A minibinder for a DUF1569 domain-containing protein

The target is a DUF1569 domain-containing protein from Bacteroidota, and the sequence used here may cover just one domain of it.

Target sequence: MAAFIEFPGPIVFEKVEQLKEDTPALWGTMTAQHMLEHLLLPLEFSRGLFEVPLVSPIDKVEKIKRIMLLSDAPLKRDFPAPFLSPGLQPLKFGSLNESKLALFTEIETFLSFWKENPSSIFTHPIFGPLNEKEWYVFHSKHFTHHLSQFGLV

Starting binder, 86 residues: MKLTFEELKKLLKKNLKNALYKMFNVDKDDEEMKKIVEEIEKKALKLVKEAQKMLEKNKDDKEQYKYAKTYLETLLSMLKFLFHKD

Structure prediction before any mutation:
């Protein structure tokens, strides 16, 4: 959809490449490196690298998915993160460039996995079990949200 | 992990419900969505409590402690995806 960037299309790689250590978030308290590392985690569990718990009621996940994921609604930016703000998750990598490399590597691994395993199903903690198409929709929205958070799209 | 369970529980209860209301665009009159948000809050708090128990149970087992810590941090990071604004 035109409202969300193509994932993993050329815009994702171009805009992540443009990011600098001091590029400010337009909202929230994430640094540029925290944002990249935040994008990395769902790429990992969306190829089954580890399991994540479902936090949504199992009998409501289909409604939640239709309303929030499979609609034209963007992911909301007005969420408070108070239990994460004072103690943002520690960075895993020593530099922004290391996080960029890790993110690009994980995107390629994700693509390879789904090319080889197109009928897989993995759990999103809010949206429940997602197939390949639904994961691509999620990552499109998720990358659009965070790249826009940093003024890149 | 520096926070006690009670501190983390208070922080989550104070903020998770309101964040979920905003994320799901819950109308003040939408009782069905309010119930769904409350179920999510309850489950998230339960999972955090269970993860913290795993930490305490395994604090003398370096490998199990590292696993429990990673699990709790992963859970909180996924919840951070939902609450990404100060």
């Amino acid at each position: 959809m035109a409202a969300f960037i193509e994932f993993p299309g050329p815009i994702v790689f171009e805009k992540v490449e443009q990011l600098k250590e001091d590029t400010p978030a337009l909202w929230g308290t994430m640094t540029a490196q925290h944002m990249l590392e935040h994008l990395l985690l769902p790429l990992e569990f969306s190829r089954g690298l580890f399991e994540v718990p479902l936090v949504s009621p199992i009998d409501k996940v289909e409604k939640i998915k239709r309303i929030m994921l499979l609609s034209d609604a963007p992911l909301k930016r007005d969420f408070p993160a108070p239990f994460l703000s004072p103690g943002l998750q520690p960075l895993k990598f020593g530099s922004l460039n290391e996080s960029k490399l890790a993110l690009f590597t994980e995107i390629e691994t994700f693509l390879s996995f789904w090319k080889e395993n197109p009928s897989s199903i993995f759990t999103h903690p809010i949206f429940g079990p997602l197939n390949e198409k639904e994961w691509y929709v999620f990552h499109s929205k998720h990358f659009t949200h965070h790249l826009s958070q940093f003024g890149l799209v | 992990m520096k926070l006690t369970f009670e501190e983390l529980k208070k922080l989550l209860k104070k903020n998770l419900k309101n964040a979920l209301y905003k994320m799901f665009n819950v109308d003040k009159d939408d009782e069905e969505m309010k119930k769904i948000v409350e179920e999510i809050e309850k489950k998230a708090l339960k999972l955090v409590k269970e993860a913290q128990k795993m930490l305490e149970k395994n604090k003398d087992d370096k490998e199990q402690y590292k696993y429990a810590k990673t699990y709790l941090e992963t859970l909180l990071s996924m919840l951070k995806f939902l609450f990404h604004k100060d």

The target's site combines helices and loops. It offers nonpolar side chains such as F45, V52, I64, M68, W135 and F138, a loop rich in proline and phenylalanine from F79 to L84, and a histidine cluster including H142, H145 and H146. All structures and effects described here are computed, and none has been confirmed by experiment.

Each design is built from the best one so far, called the reference, and compared with it. Substitutions always refer to the binder. The first reference is the starting sequence, which has no reliably predicted placement on the target.

Under L12V/M23F, predicted affinity for the target goes down. Both positions lie in the binder's first helix, where one side chain shrinks and a flexible methionine becomes a rigid ring. The complex is uncertain before and after, so contacts cannot explain the decline.

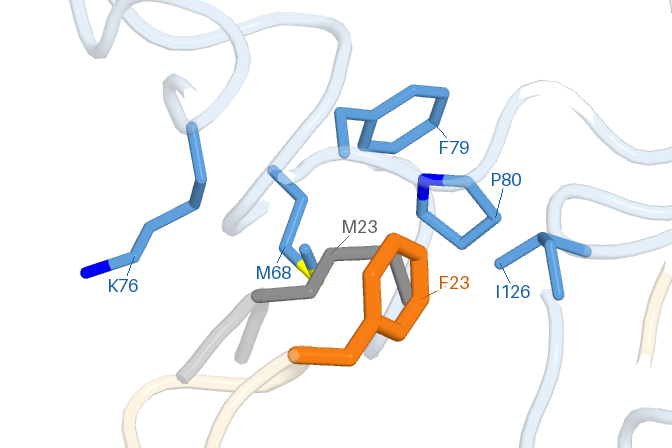
M23F near target M68, K76 and F79, with the old side chain gray, the new one orange and target residues blue, as in all close-ups. The close-ups each come from a single predicted structure, whose polar contacts are dashed; the description keeps to bonds found in a majority of the models.

Relative to the reference, E39Q/D86Q is predicted to make an about equivalent binder. It neutralizes acidic side chains in the second helix and at the tip of the C-terminal tail. The placement remains unresolved, and the design is not kept.

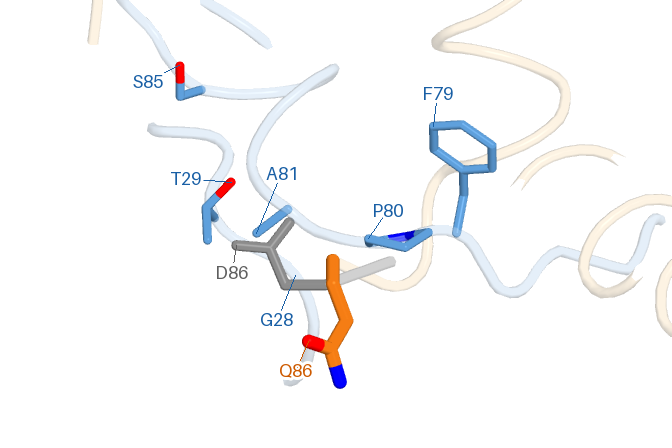
D86Q near target T29, P80 and A81.

M23L/D86Q appears detrimental to predicted binding. The neutral tail tip is now paired with a branched side chain in the first helix. The contrast with the previous design casts suspicion on M23L, although that design also carried E39Q and neither has dependable contacts.

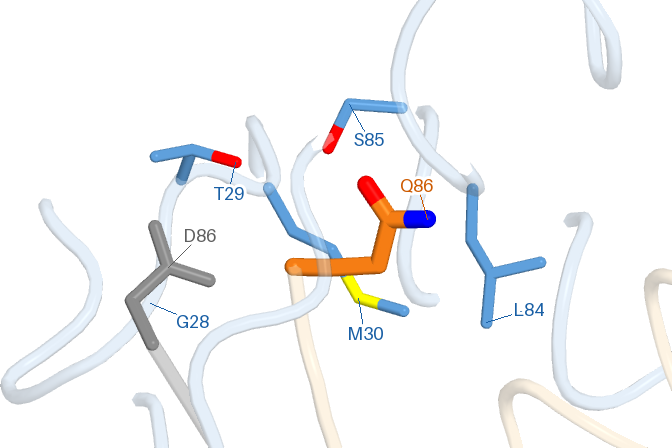
D86Q near target T29, M30 and L84, with the old binder laid onto the new pose.

Basically, M23R/F81L pushes predicted binding downward. It puts a positive charge in the first helix and removes an aromatic ring from the tail. With the binder still unplaced, neither change can be tied to a contact.

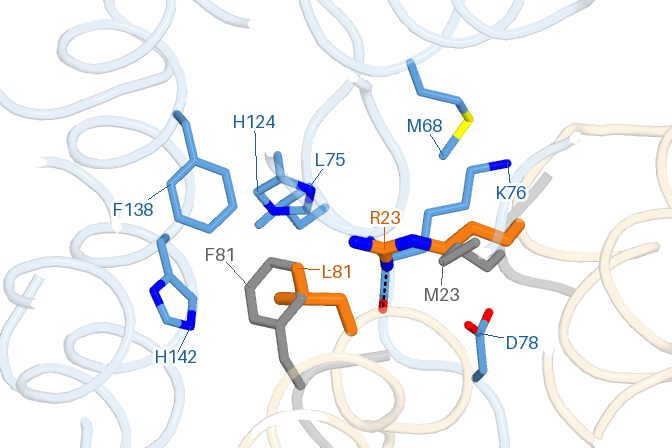
F81L/M23R among target M68, K76, F138 and H142.

If F24I/L79Q is tested, it should come out behind the reference. The first helix loses a ring, and the third trades a leucine for a polar amide. Less nonpolar surface may be a handicap, but the model is too uncertain to show it.

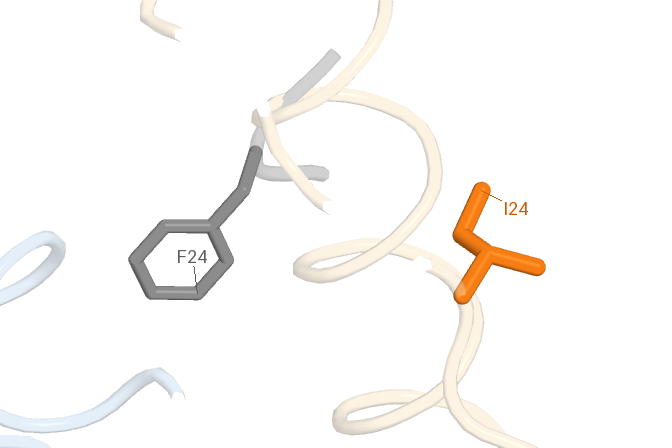
F24I, with the old binder laid onto the new pose and no target residue close enough to draw.

With K43P/F81I, computed affinity falls. Proline lacks the backbone hydrogen that a helix needs and may disturb the second helix, while the tail again loses its ring at 81. No trustworthy complex emerges to separate these possibilities.

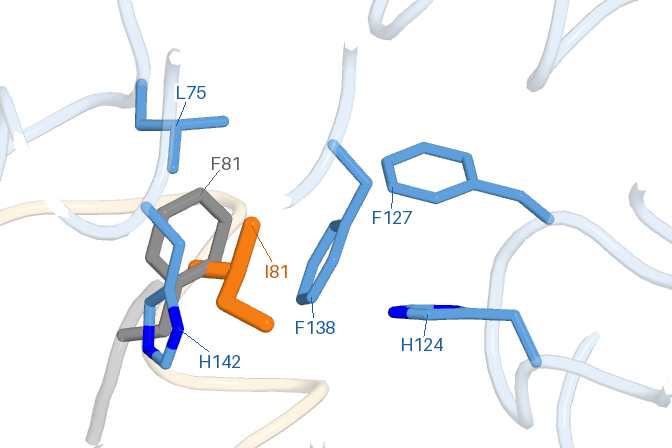
F81I near target F127, F138 and H142, with the old binder laid onto the new pose.

I40F/K80R is predicted to make a poorer binder than the reference. It adds bulk to the second helix and preserves the positive charge at the end of the third. The binding geometry stays undetermined, leaving the decline unexplained.

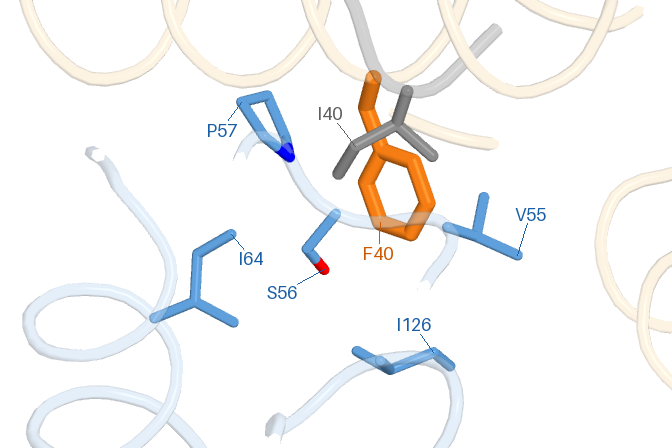
I40F near target V55, S56, P57 and I64.

K80V/D86Y appears strongly beneficial to predicted binding. Where the starting sequence has no definite position, this binder settles onto the target. Its V80 rests against target L84, and its Y86 meets the same leucine while hydrogen bonding to the backbone of target A81. Replacing charged side chains with a compact hydrocarbon and an aromatic ring plausibly suits this greasy loop, though their separate contributions are unknown. Both are carried forward in the new reference.

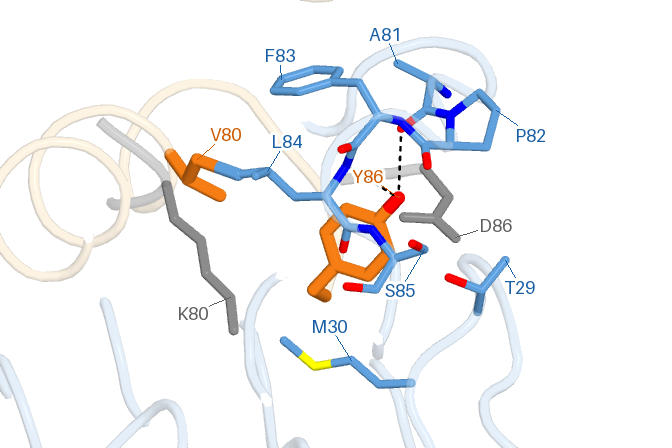
D86Y/K80V beside target A81, F83 and L84, with the old binder laid onto the new pose.

H84G/Y86Q pushes predicted binding sharply downward. In the tail, binder H84 had leaned on target F83, whereas glycine only grazes target L84. Q86 gives up the tyrosine's contacts with target A81 and L84 for a backbone hydrogen bond with H145 and contact with H146. Binder T70 and Y71 also lose their hold on target F50, V52 and P53. The binder seems to shift, and the contacts it gains elsewhere evidently do not compensate.

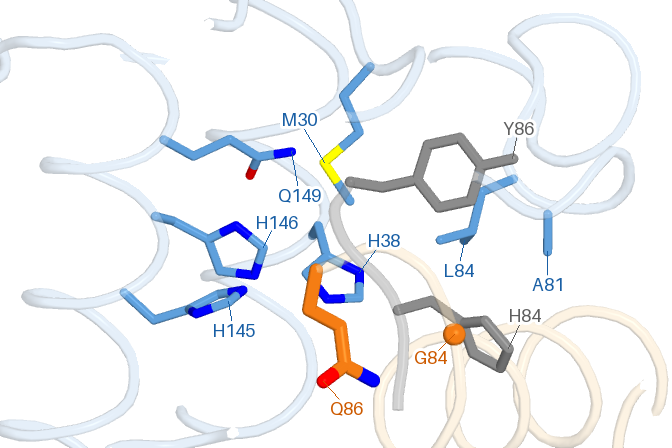
Y86Q/H84G near target A81, L84, H145 and H146.

T74G/S77A should come out far behind the reference if tested. In the third helix, binder T74 had nestled among target L41, F45 and V52, and glycine keeps no stable contact there. Alanine at 77 still reaches target L41, as serine did. Neighboring Y71 and L75 of the binder also part from target V52. This points to the missing threonine as the likelier cause, perhaps compounded by glycine loosening the helix.

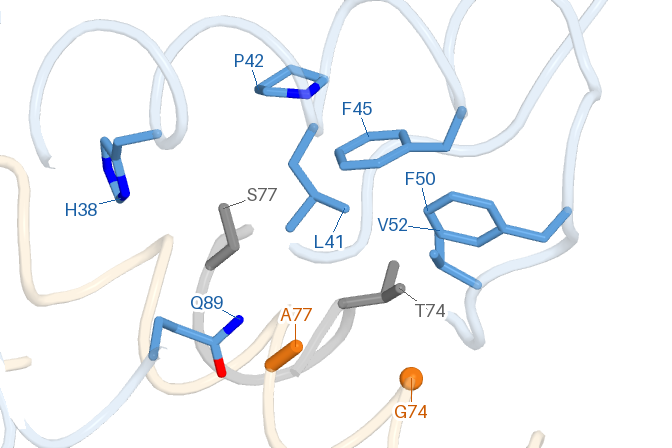
T74G/S77A facing target L41, F45 and V52.

Under F81Y/Y86Q, predicted affinity drops steeply. Binder F81 had occupied a pocket formed by target L75, F127, F138 and H142, but the tyrosine lies against H38 instead. Q86 merely brushes target R77 and D78, and the third helix loses contacts with target F45 and V52. A hydroxyl may be awkward in that largely nonpolar pocket, although losing Y86 could also account for the result.

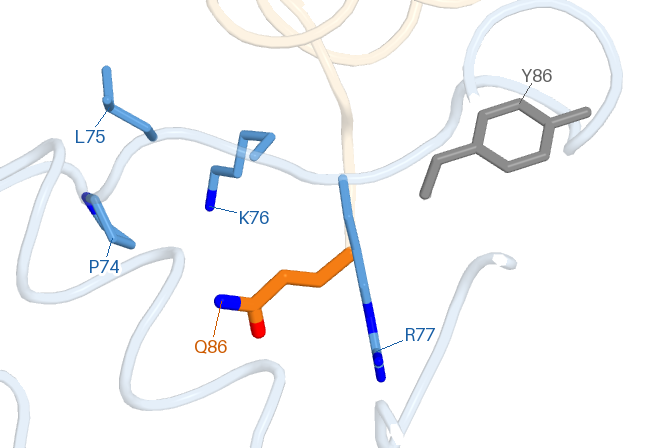
Y86Q near target L75, K76 and R77, with the old binder laid onto the new pose.

Compared with the reference, T74G/F81Y is expected to make a much poorer binder. It alters both the threonine that met target L41, F45 and V52 and the ring that sat beside target F127 and F138. The model can no longer place the binder with confidence, consistent with weakening two supports at once.

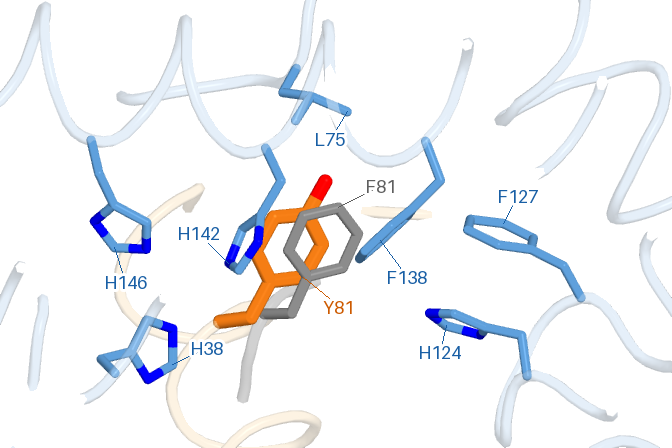
F81Y near target F127, F138 and H142.

E73H/F81Y appears highly detrimental to predicted binding. In the third helix, binder E73 had only skimmed target L41, while histidine lies against target Q89 and hydrogen bonds to it. Y81 stays near target F138 and H142 and adds P42, but loses L75 and F127. The third helix also loses contacts with target F50 and V52. Every design containing F81Y has fared badly, which suggests a poor fit for the hydroxyl, though it is never tried alone.

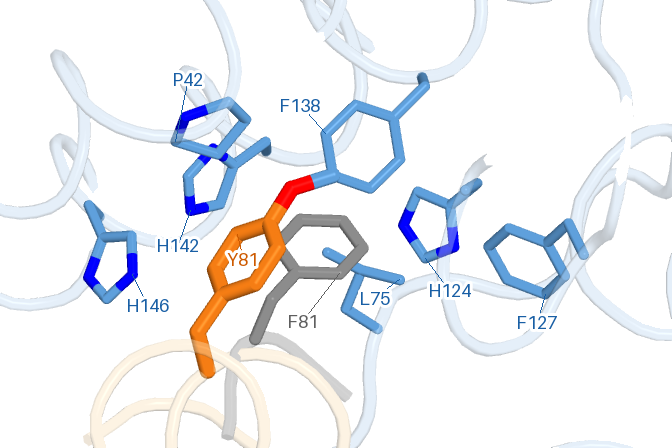
F81Y among target P42, F127, F138 and H142.

E39G/T70V drives predicted binding far downward. Binder E39 had rested on target P57 and binder T70 on target F50, and now the whole placement becomes uncertain. Glycine may destabilize the second helix. Valine matches threonine in size but lacks its hydroxyl, and the contacts cannot tell which loss matters.

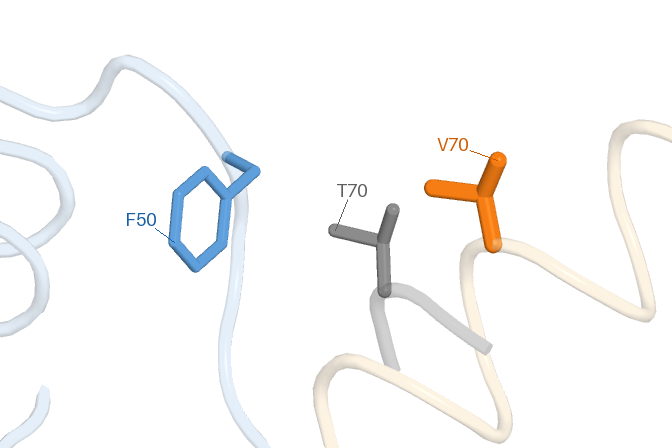
T70V beside target F50.

If K43E/M78G is tested, it should trail the reference by a wide margin. Glutamate at 43 keeps the contact with target V55 but loses the lysine's hydrogen bond to the backbone of target L54, presumably because a carboxylate cannot donate one. Binder M78 had reached into a hollow lined by target P42, F45, H124, P125 and W135, whereas glycine scarcely meets L41. Emptying that hollow is probably costly, although the charge reversal may contribute.

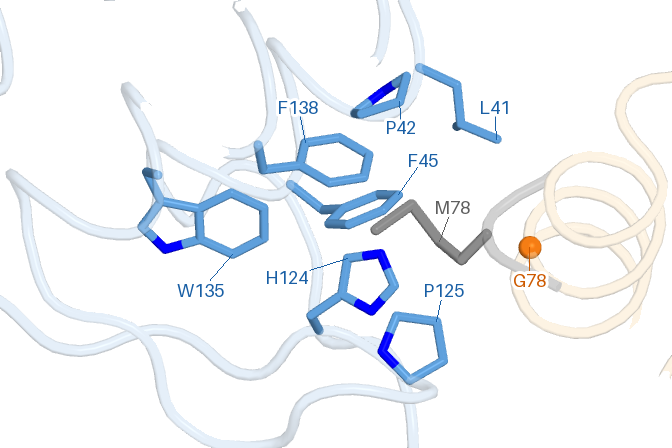
M78G facing target P42, F45, P125 and W135.

Under F24L/E73H, predicted affinity goes up. In the first helix, leucine keeps the phenylalanine's contacts with target I64 and M68 and adds I67, suggesting that a branched chain fits this aliphatic patch well. H73 again replaces a glancing contact with target L41 by a hydrogen bond to Q89. Binder L3 and L11 also gain contacts along target P80, P82 and F83, while binder S77 leaves L41 and binder L82 leaves I126. Neither substitution can be credited alone, and both pass into the new reference. The gain makes F81Y the more likely liability in the earlier E73H/F81Y design.

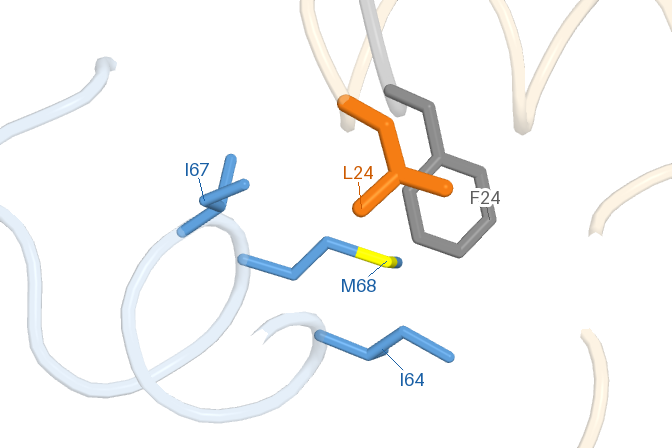
F24L against target I64, I67 and M68.

Relative to this reference, M23L/E39Q is predicted to make a poorer binder. Leucine at 23 still touches target M68 and K76, and glutamine at 39 still touches target P57. Elsewhere binder L82 gains target M68 and binder F83 loses target K76. These small shifts do not clearly explain the decline, and the reference stands.

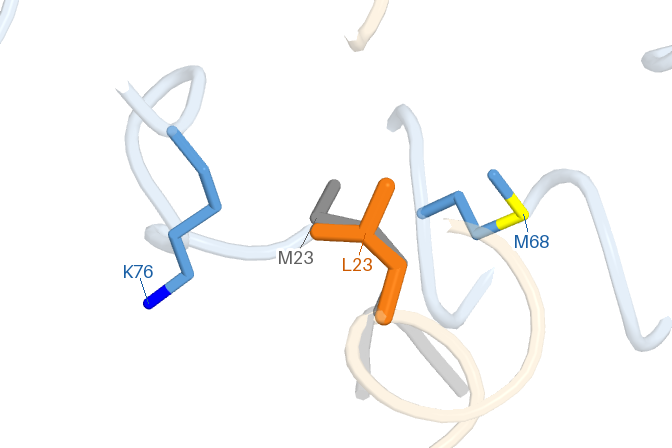
M23L beside target M68 and K76.

The best design overall is therefore F24L/E73H/K80V/D86Y. It has a confidently modelled interface and is predicted to bind far better than the starting sequence.

Final binder: MKLTFEELKKLLKKNLKNALYKMLNVDKDDEEMKKIVEEIEKKALKLVKEAQKMLEKNKDDKEQYKYAKTYLHTLLSMLVFLFHKY

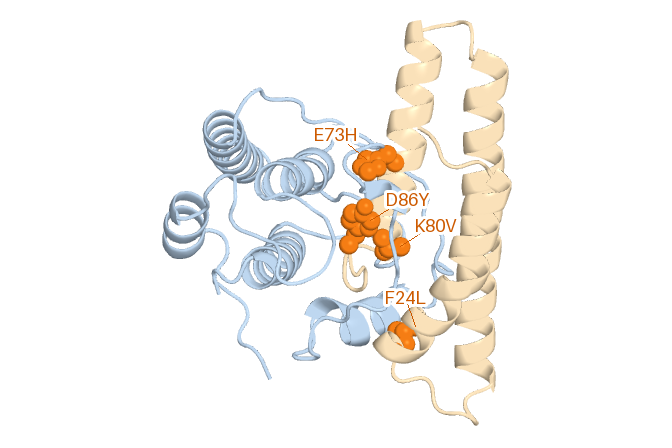
The final complex, with the target pale blue, the binder pale orange and the side chains that differ from the start as orange spheres.

The predictions favor a broad, mostly nonpolar interface centered on the binder's third helix and tail. They favor a small side chain like threonine at 74 against target F45 and V52, a long hydrophobic one like methionine at 78 reaching toward W135, and phenylalanine at 81 beside F138 and H142. Uncharged residues suit the target loop from F79 to L84. In the final model, binder V80 meets target F79 and F83, while binder Y86 lies along A81, P82 and L84 and hydrogen bonds to T29. The tail from 82 to 85 adds backbone hydrogen bonds with target K76, D78 and F79.

Around this center, the favored design has leucine at 24 for target I64, I67 and M68, histidine at 73 for Q89, and lysine at 43 for the L54 backbone. Methionine is the safest choice at 23, since every design replacing it is predicted to bind less well. The predictions argue against glycine at contacting positions, tyrosine or smaller aliphatic residues at 81, and glutamine in place of Y86. Because all substitutions come in pairs, these preferences are inferences, firmest where the same pattern recurs with different partners.